Side-chain changes in an antibody Fv against a DUF3658 protein

The target was a bacterial DUF3658 domain-containing protein.

Target sequence: MTTSEIDDSILSVLGERWKKVARVVVEVAQRTGGTSASQSDNYETISQRIEALVGDGRLEAQGNIKNWRFSEVRRSESGHYKSSQ

Starting Fv, numbered sequentially along each chain: VH: EVQLVESGGGLVQPGGSLRLSCAASGFSIDDYWMHWVRQAPGKGLEWVASIKPEGDFISYADSVKGRFTISADTSKNTAYLQMNSLRAEDTAVYYCARTDPNLGNNPLYFGYDFDYWGQGTLVTVSS VL: DIQMTQSPSSLSASVGDRVTITCRASQSDDIEVAWYQQKPGKAPKLLIYSNDNLYSGVPSRFSGSRSGTDFTLTISSLQPEDFATYYCQQAESHPLTFGQGTKVEIK

All structures and binding outcomes here were predicted by computer, and none was measured.

1. The first candidate was VH Y109D, in CDR-H3, where the tyrosine only grazed target K20 and R69. Predicted binding was improved, and this design became the baseline. The aspartate formed salt bridges with target K20 and R23. VL E92 also gained packing and a salt bridge with K20, and VL Q27 settled against target R17, while VH F110 lost its packing on the target helix at A22, R23 and V26. A carboxylate probably suited this basic patch better than a loosely placed ring.

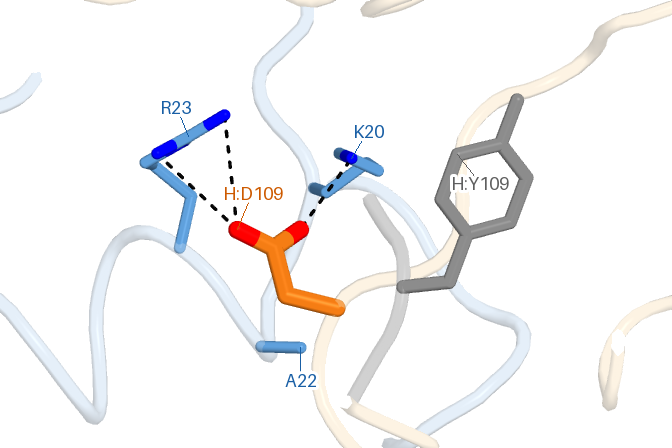
VH Y109D is shown with the old side chain in gray, the new one in orange, and target K20, A22 and R23 in blue. Only one of the repeated predictions is pictured each time, with dashes for its possible hydrogen bonds; a bond that most other predictions lack is treated as absent in the text.

2. VH F57L changed a CDR-H2 phenylalanine that lay across target Q62, G63 and E72. The candidate underperformed badly in silico and was dropped. No reliable bound arrangement emerged, so the leucine's contacts could not be read. A branched side chain may have been unable to cover the surface around target G63 as a flat ring did.

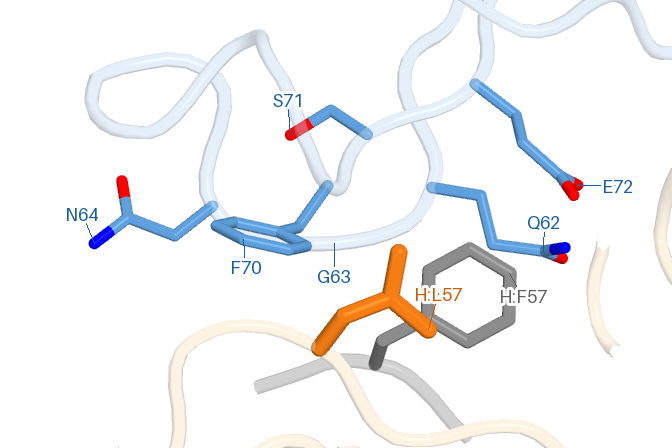
VH F57L is shown with target Q62, G63, E72 and their neighbors.

3. VH S59R replaced a CDR-H2 serine that just reached target Q62. The change was computed to be strongly unfavorable, so the baseline stood. The arginine packed against Q62 and hydrogen-bonded to it, but packing was lost between VL E92 and target K20 and between VL H94 and target E72. Making room for the long side chain may have disturbed the surrounding fit.

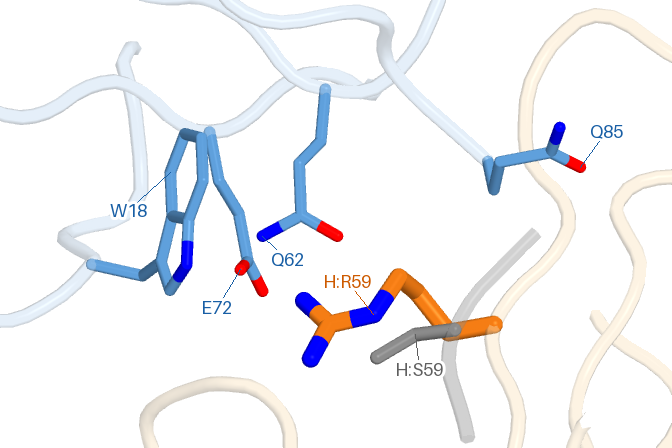
VH S59R is shown with target W18, Q62, E72 and Q85.

4. VH F57Y added a hydroxyl to the ring covering target Q62, G63 and E72. Predicted binding was sharply reduced, and phenylalanine stayed. The tyrosine kept that packing and added a hydrogen bond to E72, so the contacts did not explain the result. One possibility is that the site fitted phenylalanine closely and made a polar hydroxyl costly to bury.

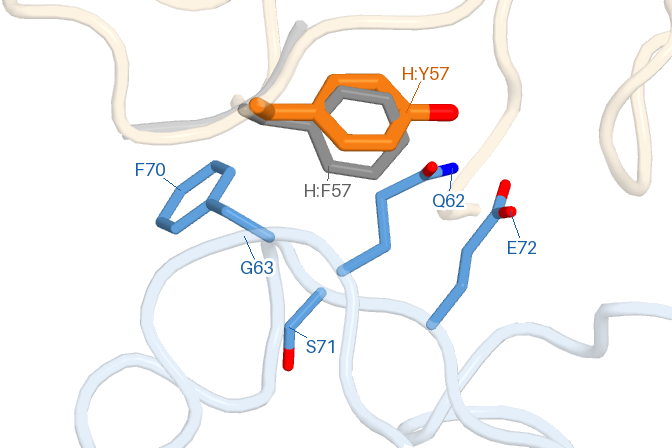
VH F57Y is shown with target Q62, G63, F70, S71 and E72.

5. VL S93T altered a CDR-L3 serine that hydrogen-bonded to the backbone of target W18. It was predicted to be harmful and was not kept. Threonine preserved that bond, leaned against W18 and hydrogen-bonded to target E72. Nothing in those contacts accounted for the setback, although beta branching may have strained the loop.

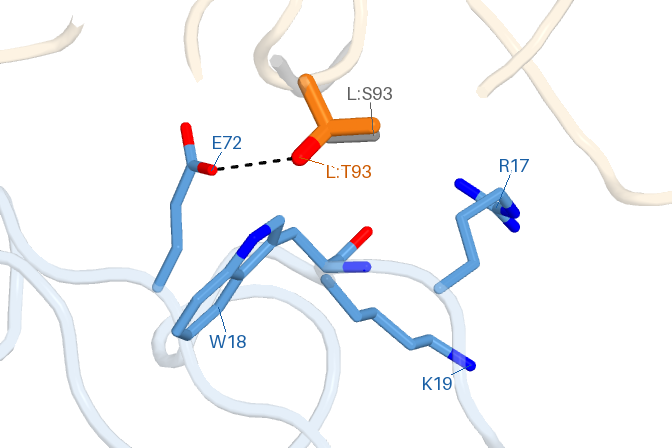
VL S93T is shown with target R17, W18, K19 and E72.

6. VH Y112D changed a CDR-H3 tyrosine that rested against target K20 and E72 and hydrogen-bonded to the latter. This candidate underperformed the baseline by a wide margin in silico and was discarded. Its placement on the target was too uncertain to assign contacts. Aspartate probably gave up the ring's reach and packing, and its charge may have repelled E72.

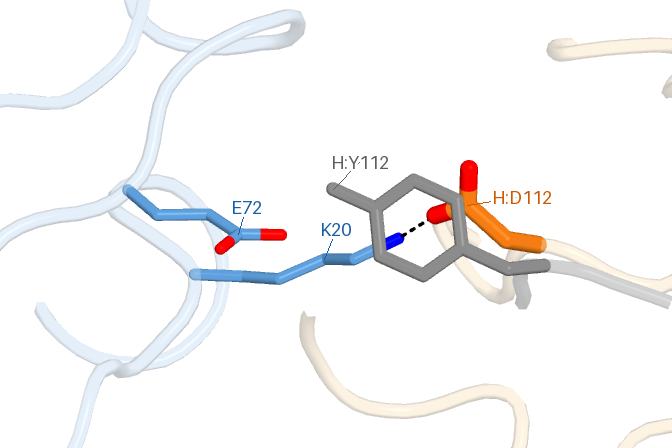
VH Y112D is shown with target K20 and E72.

7. VH W33F exchanged the CDR-H1 tryptophan that packed against target F70. The change was computed to be favorable and joined the baseline. Phenylalanine still met F70, and VH E54 gained a hydrogen bond to target N67. The smaller ring may have preserved the aromatic contact while letting the neighboring loop settle.

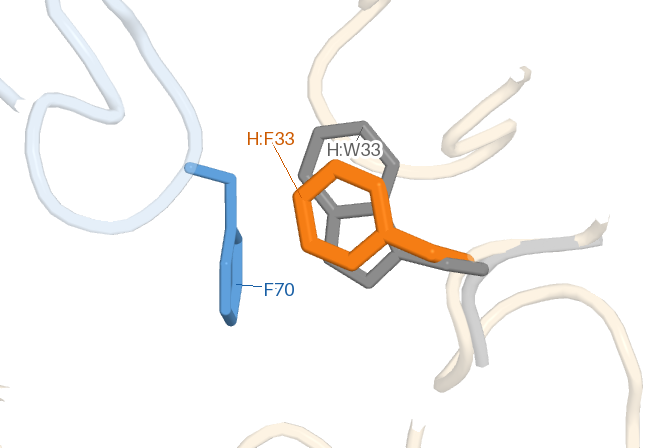
VH W33F is shown with target F70.

8. VH F110Y concerned a CDR-H3 residue that by then packed against target F70 and hydrogen-bonded through its backbone to target K20. The candidate outperformed the baseline in silico and replaced it. Tyrosine kept the backbone bond, packed against K20 instead of F70, and hydrogen-bonded to the backbone of target R69. VH L108 gained packing with target A22 and V26, while VH D109 lost its salt bridge to K20. A satisfied hydroxyl and renewed contact with the helix plausibly outweighed that loss.

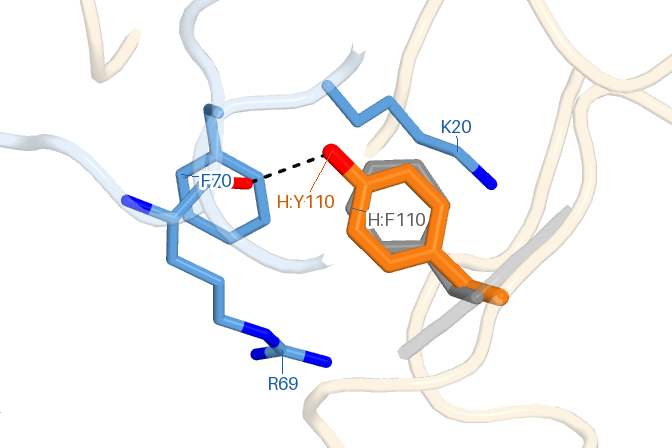
VH F110Y is shown with target K20, R69 and F70.

9. VL D29S replaced a CDR-L1 aspartate that formed a salt bridge with target R17. Predicted binding was essentially unchanged, and the baseline kept aspartate. Serine made only faint contact with R17, while VL Q27 gained a hydrogen bond to that arginine. Either the new bond compensated or the salt bridge had contributed little.

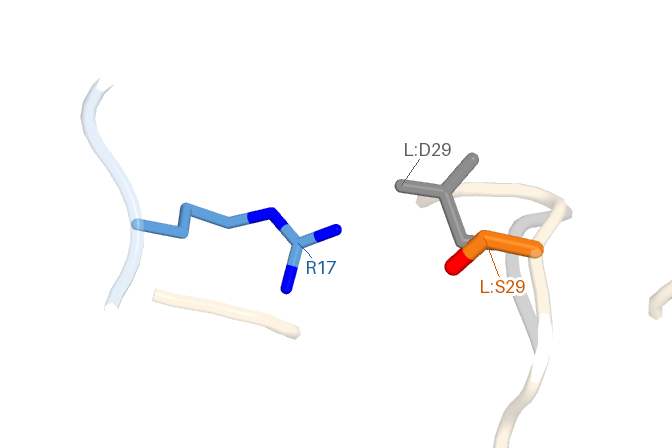
VL D29S is shown with target R17.

10. VH G55S gave a side chain to a CDR-H2 glycine whose backbone hydrogen-bonded to that of target N64. The change was predicted to be harmless, but was not adopted. The bond survived, and VL Q27 again bonded to target R17. Because the N64 contact used only main-chain atoms, a small side chain probably made little difference.

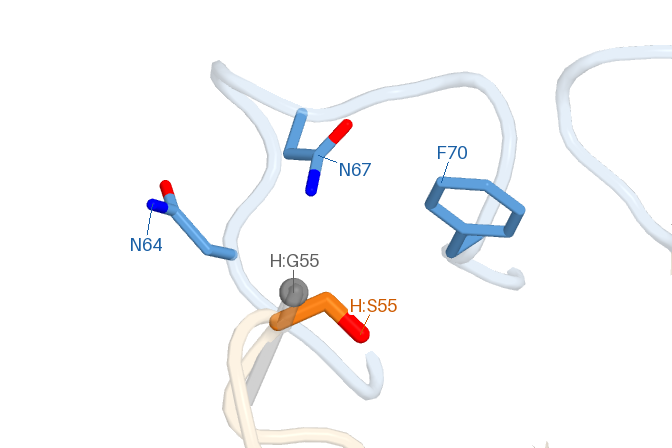
VH G55S is shown with target N64, N67 and F70.

11. VH S28T changed a CDR-H1 serine with no persistent target contact. It was computed to be roughly neutral, leaving the baseline in place. Threonine did not engage the target either, which likely explained the tolerance. Elsewhere, VH L108 packed against target R69 and VL Q27 bonded to target R17, without evident benefit.

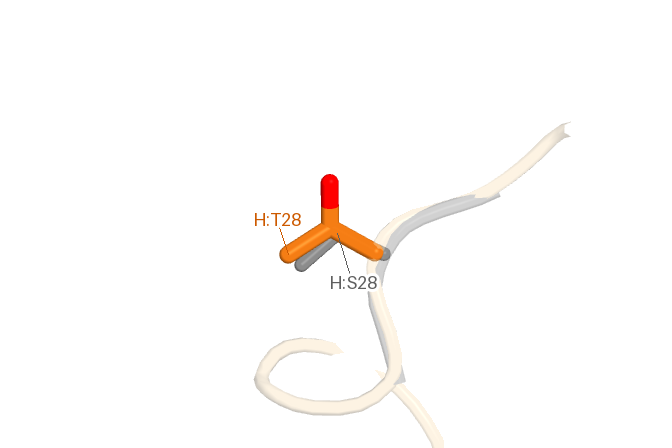
VH S28T is shown with no target residue near enough to draw.

12. VH E54Q swapped acid for amide at the CDR-H2 position that hydrogen-bonded to target N67. The candidate about matched the baseline in silico and was not carried forward. Glutamine only brushed target N67 and F70. This suggested that the bond was worth little, and was probably not the main reason VH W33F had helped.

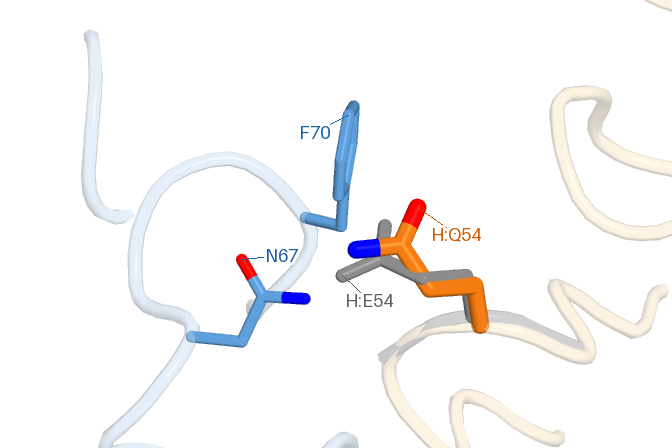
VH E54Q is shown with target N67 and F70.

13. VH I58L altered a CDR-H2 isoleucine in marginal contact with target Q62. Predicted binding stayed about the same, and isoleucine was retained. Leucine was just as peripheral, so the position of the branch apparently mattered little to the interface.

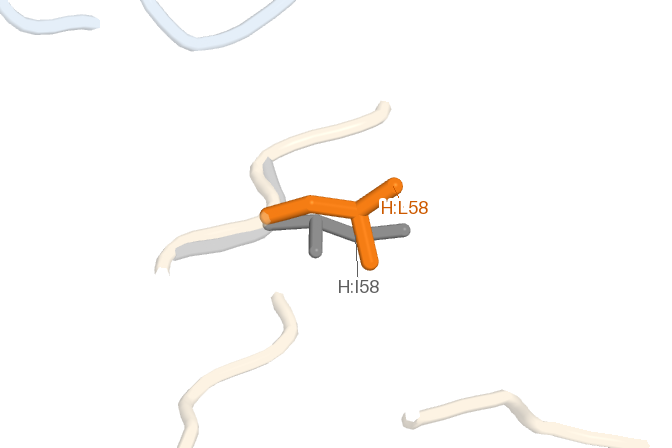
VH I58L is shown with no target residue within drawing range.

14. VH S59R was tried on the updated baseline, where the serine still only skimmed target Q62. It was predicted to be very harmful and was rejected. This time arginine packed against target W18 and Q62 and formed a salt bridge with target E72, while VL Q27 bonded to target R17. These gains did not explain the outcome, but a large penalty on both backgrounds suggested that its bulk or charge was hard to accommodate.

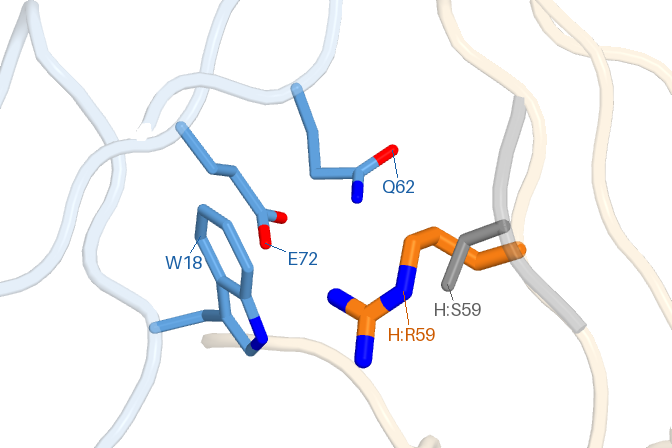
VH S59R is shown with target W18, Q62 and E72.

15. VH S59N put a neutral amide in place of the same serine at the edge of target Q62. Predicted binding was reduced, though less than with arginine, and serine remained. Asparagine hydrogen-bonded to Q62, and the bond between VL Q27 and target R17 reappeared. Since an uncharged residue also fared worse, limited room seemed a better explanation than charge alone.

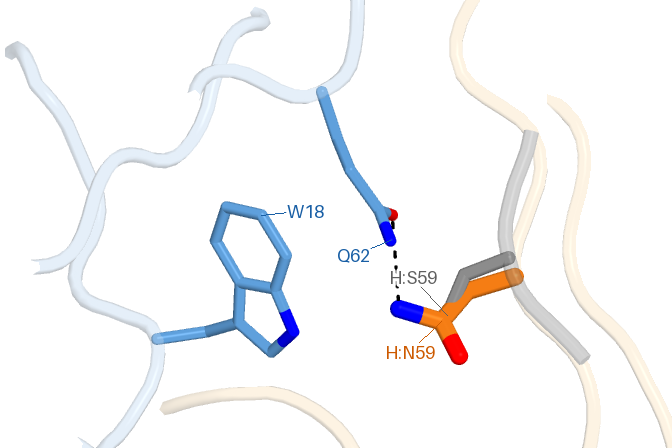
VH S59N is shown with target W18 and Q62.

16. VL S93E replaced the serine bonded to the backbone of target W18. The change was computed to be about neutral and was left out. Glutamate gave up that bond, instead packing against target R17 and forming a salt bridge with it. The exchange may have been an even one, with glutamate also avoiding threonine's branching next to the backbone.

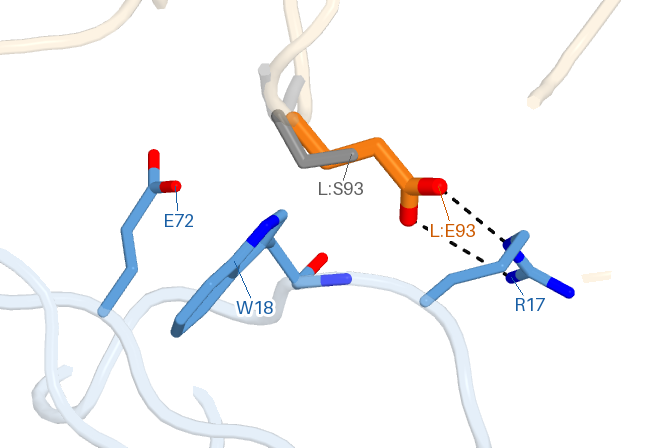
VL S93E is shown with target R17, W18 and E72.

The best design overall was candidate 8, carrying VH W33F/Y109D/F110Y with VL unchanged. It far outperformed the starting Fv in silico, and its interface was predicted with confidence.

Final sequence: VH: EVQLVESGGGLVQPGGSLRLSCAASGFSIDDYFMHWVRQAPGKGLEWVASIKPEGDFISYADSVKGRFTISADTSKNTAYLQMNSLRAEDTAVYYCARTDPNLGNNPLDYGYDFDYWGQGTLVTVSS VL: DIQMTQSPSSLSASVGDRVTITCRASQSDDIEVAWYQQKPGKAPKLLIYSNDNLYSGVPSRFSGSRSGTDFTLTISSLQPEDFATYYCQQAESHPLTFGQGTKVEIK

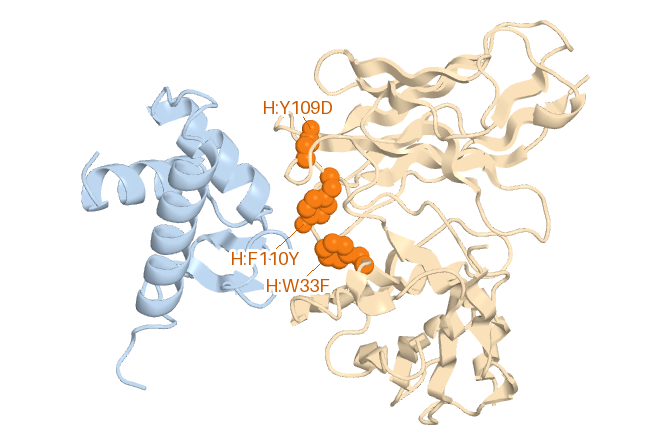
The whole final complex is shown with the target in pale blue, the binder in pale orange, and the side chains of VH W33F/Y109D/F110Y as orange spheres.

Taken together, the predictions favored acidic side chains facing target K20 and R23, supplied by VH D109, VL E32 and VL E92, although only position 109 was varied. Charge pairing with target R17 seemed less valuable, since neither removing a salt bridge at VL 29 nor adding one at VL 93 moved predicted binding appreciably.

They also favored a particular ring at each aromatic site. Phenylalanine was preferred at VH 33, against target F70, and at VH 57, over target Q62, G63 and E72. Tyrosine suited VH 110 and VH 112, where the rings met target K20 and hydrogen bonds reached the target's R69 backbone and E72, respectively. Around these, VH L108 covered target A22, V26, Y43 and W68, and VH P101, N102 and P107 hydrogen-bonded to target R69, but no alternatives were tested there.

The predictions argued against leucine or tyrosine at VH 57, aspartate at VH 112, threonine at VL 93, and enlarging the serine at VH 59. Several of those changes added hydrogen bonds or a salt bridge and still reduced predicted binding, so in the region around target Q62 and E72, fit appeared to matter more than extra polar contacts.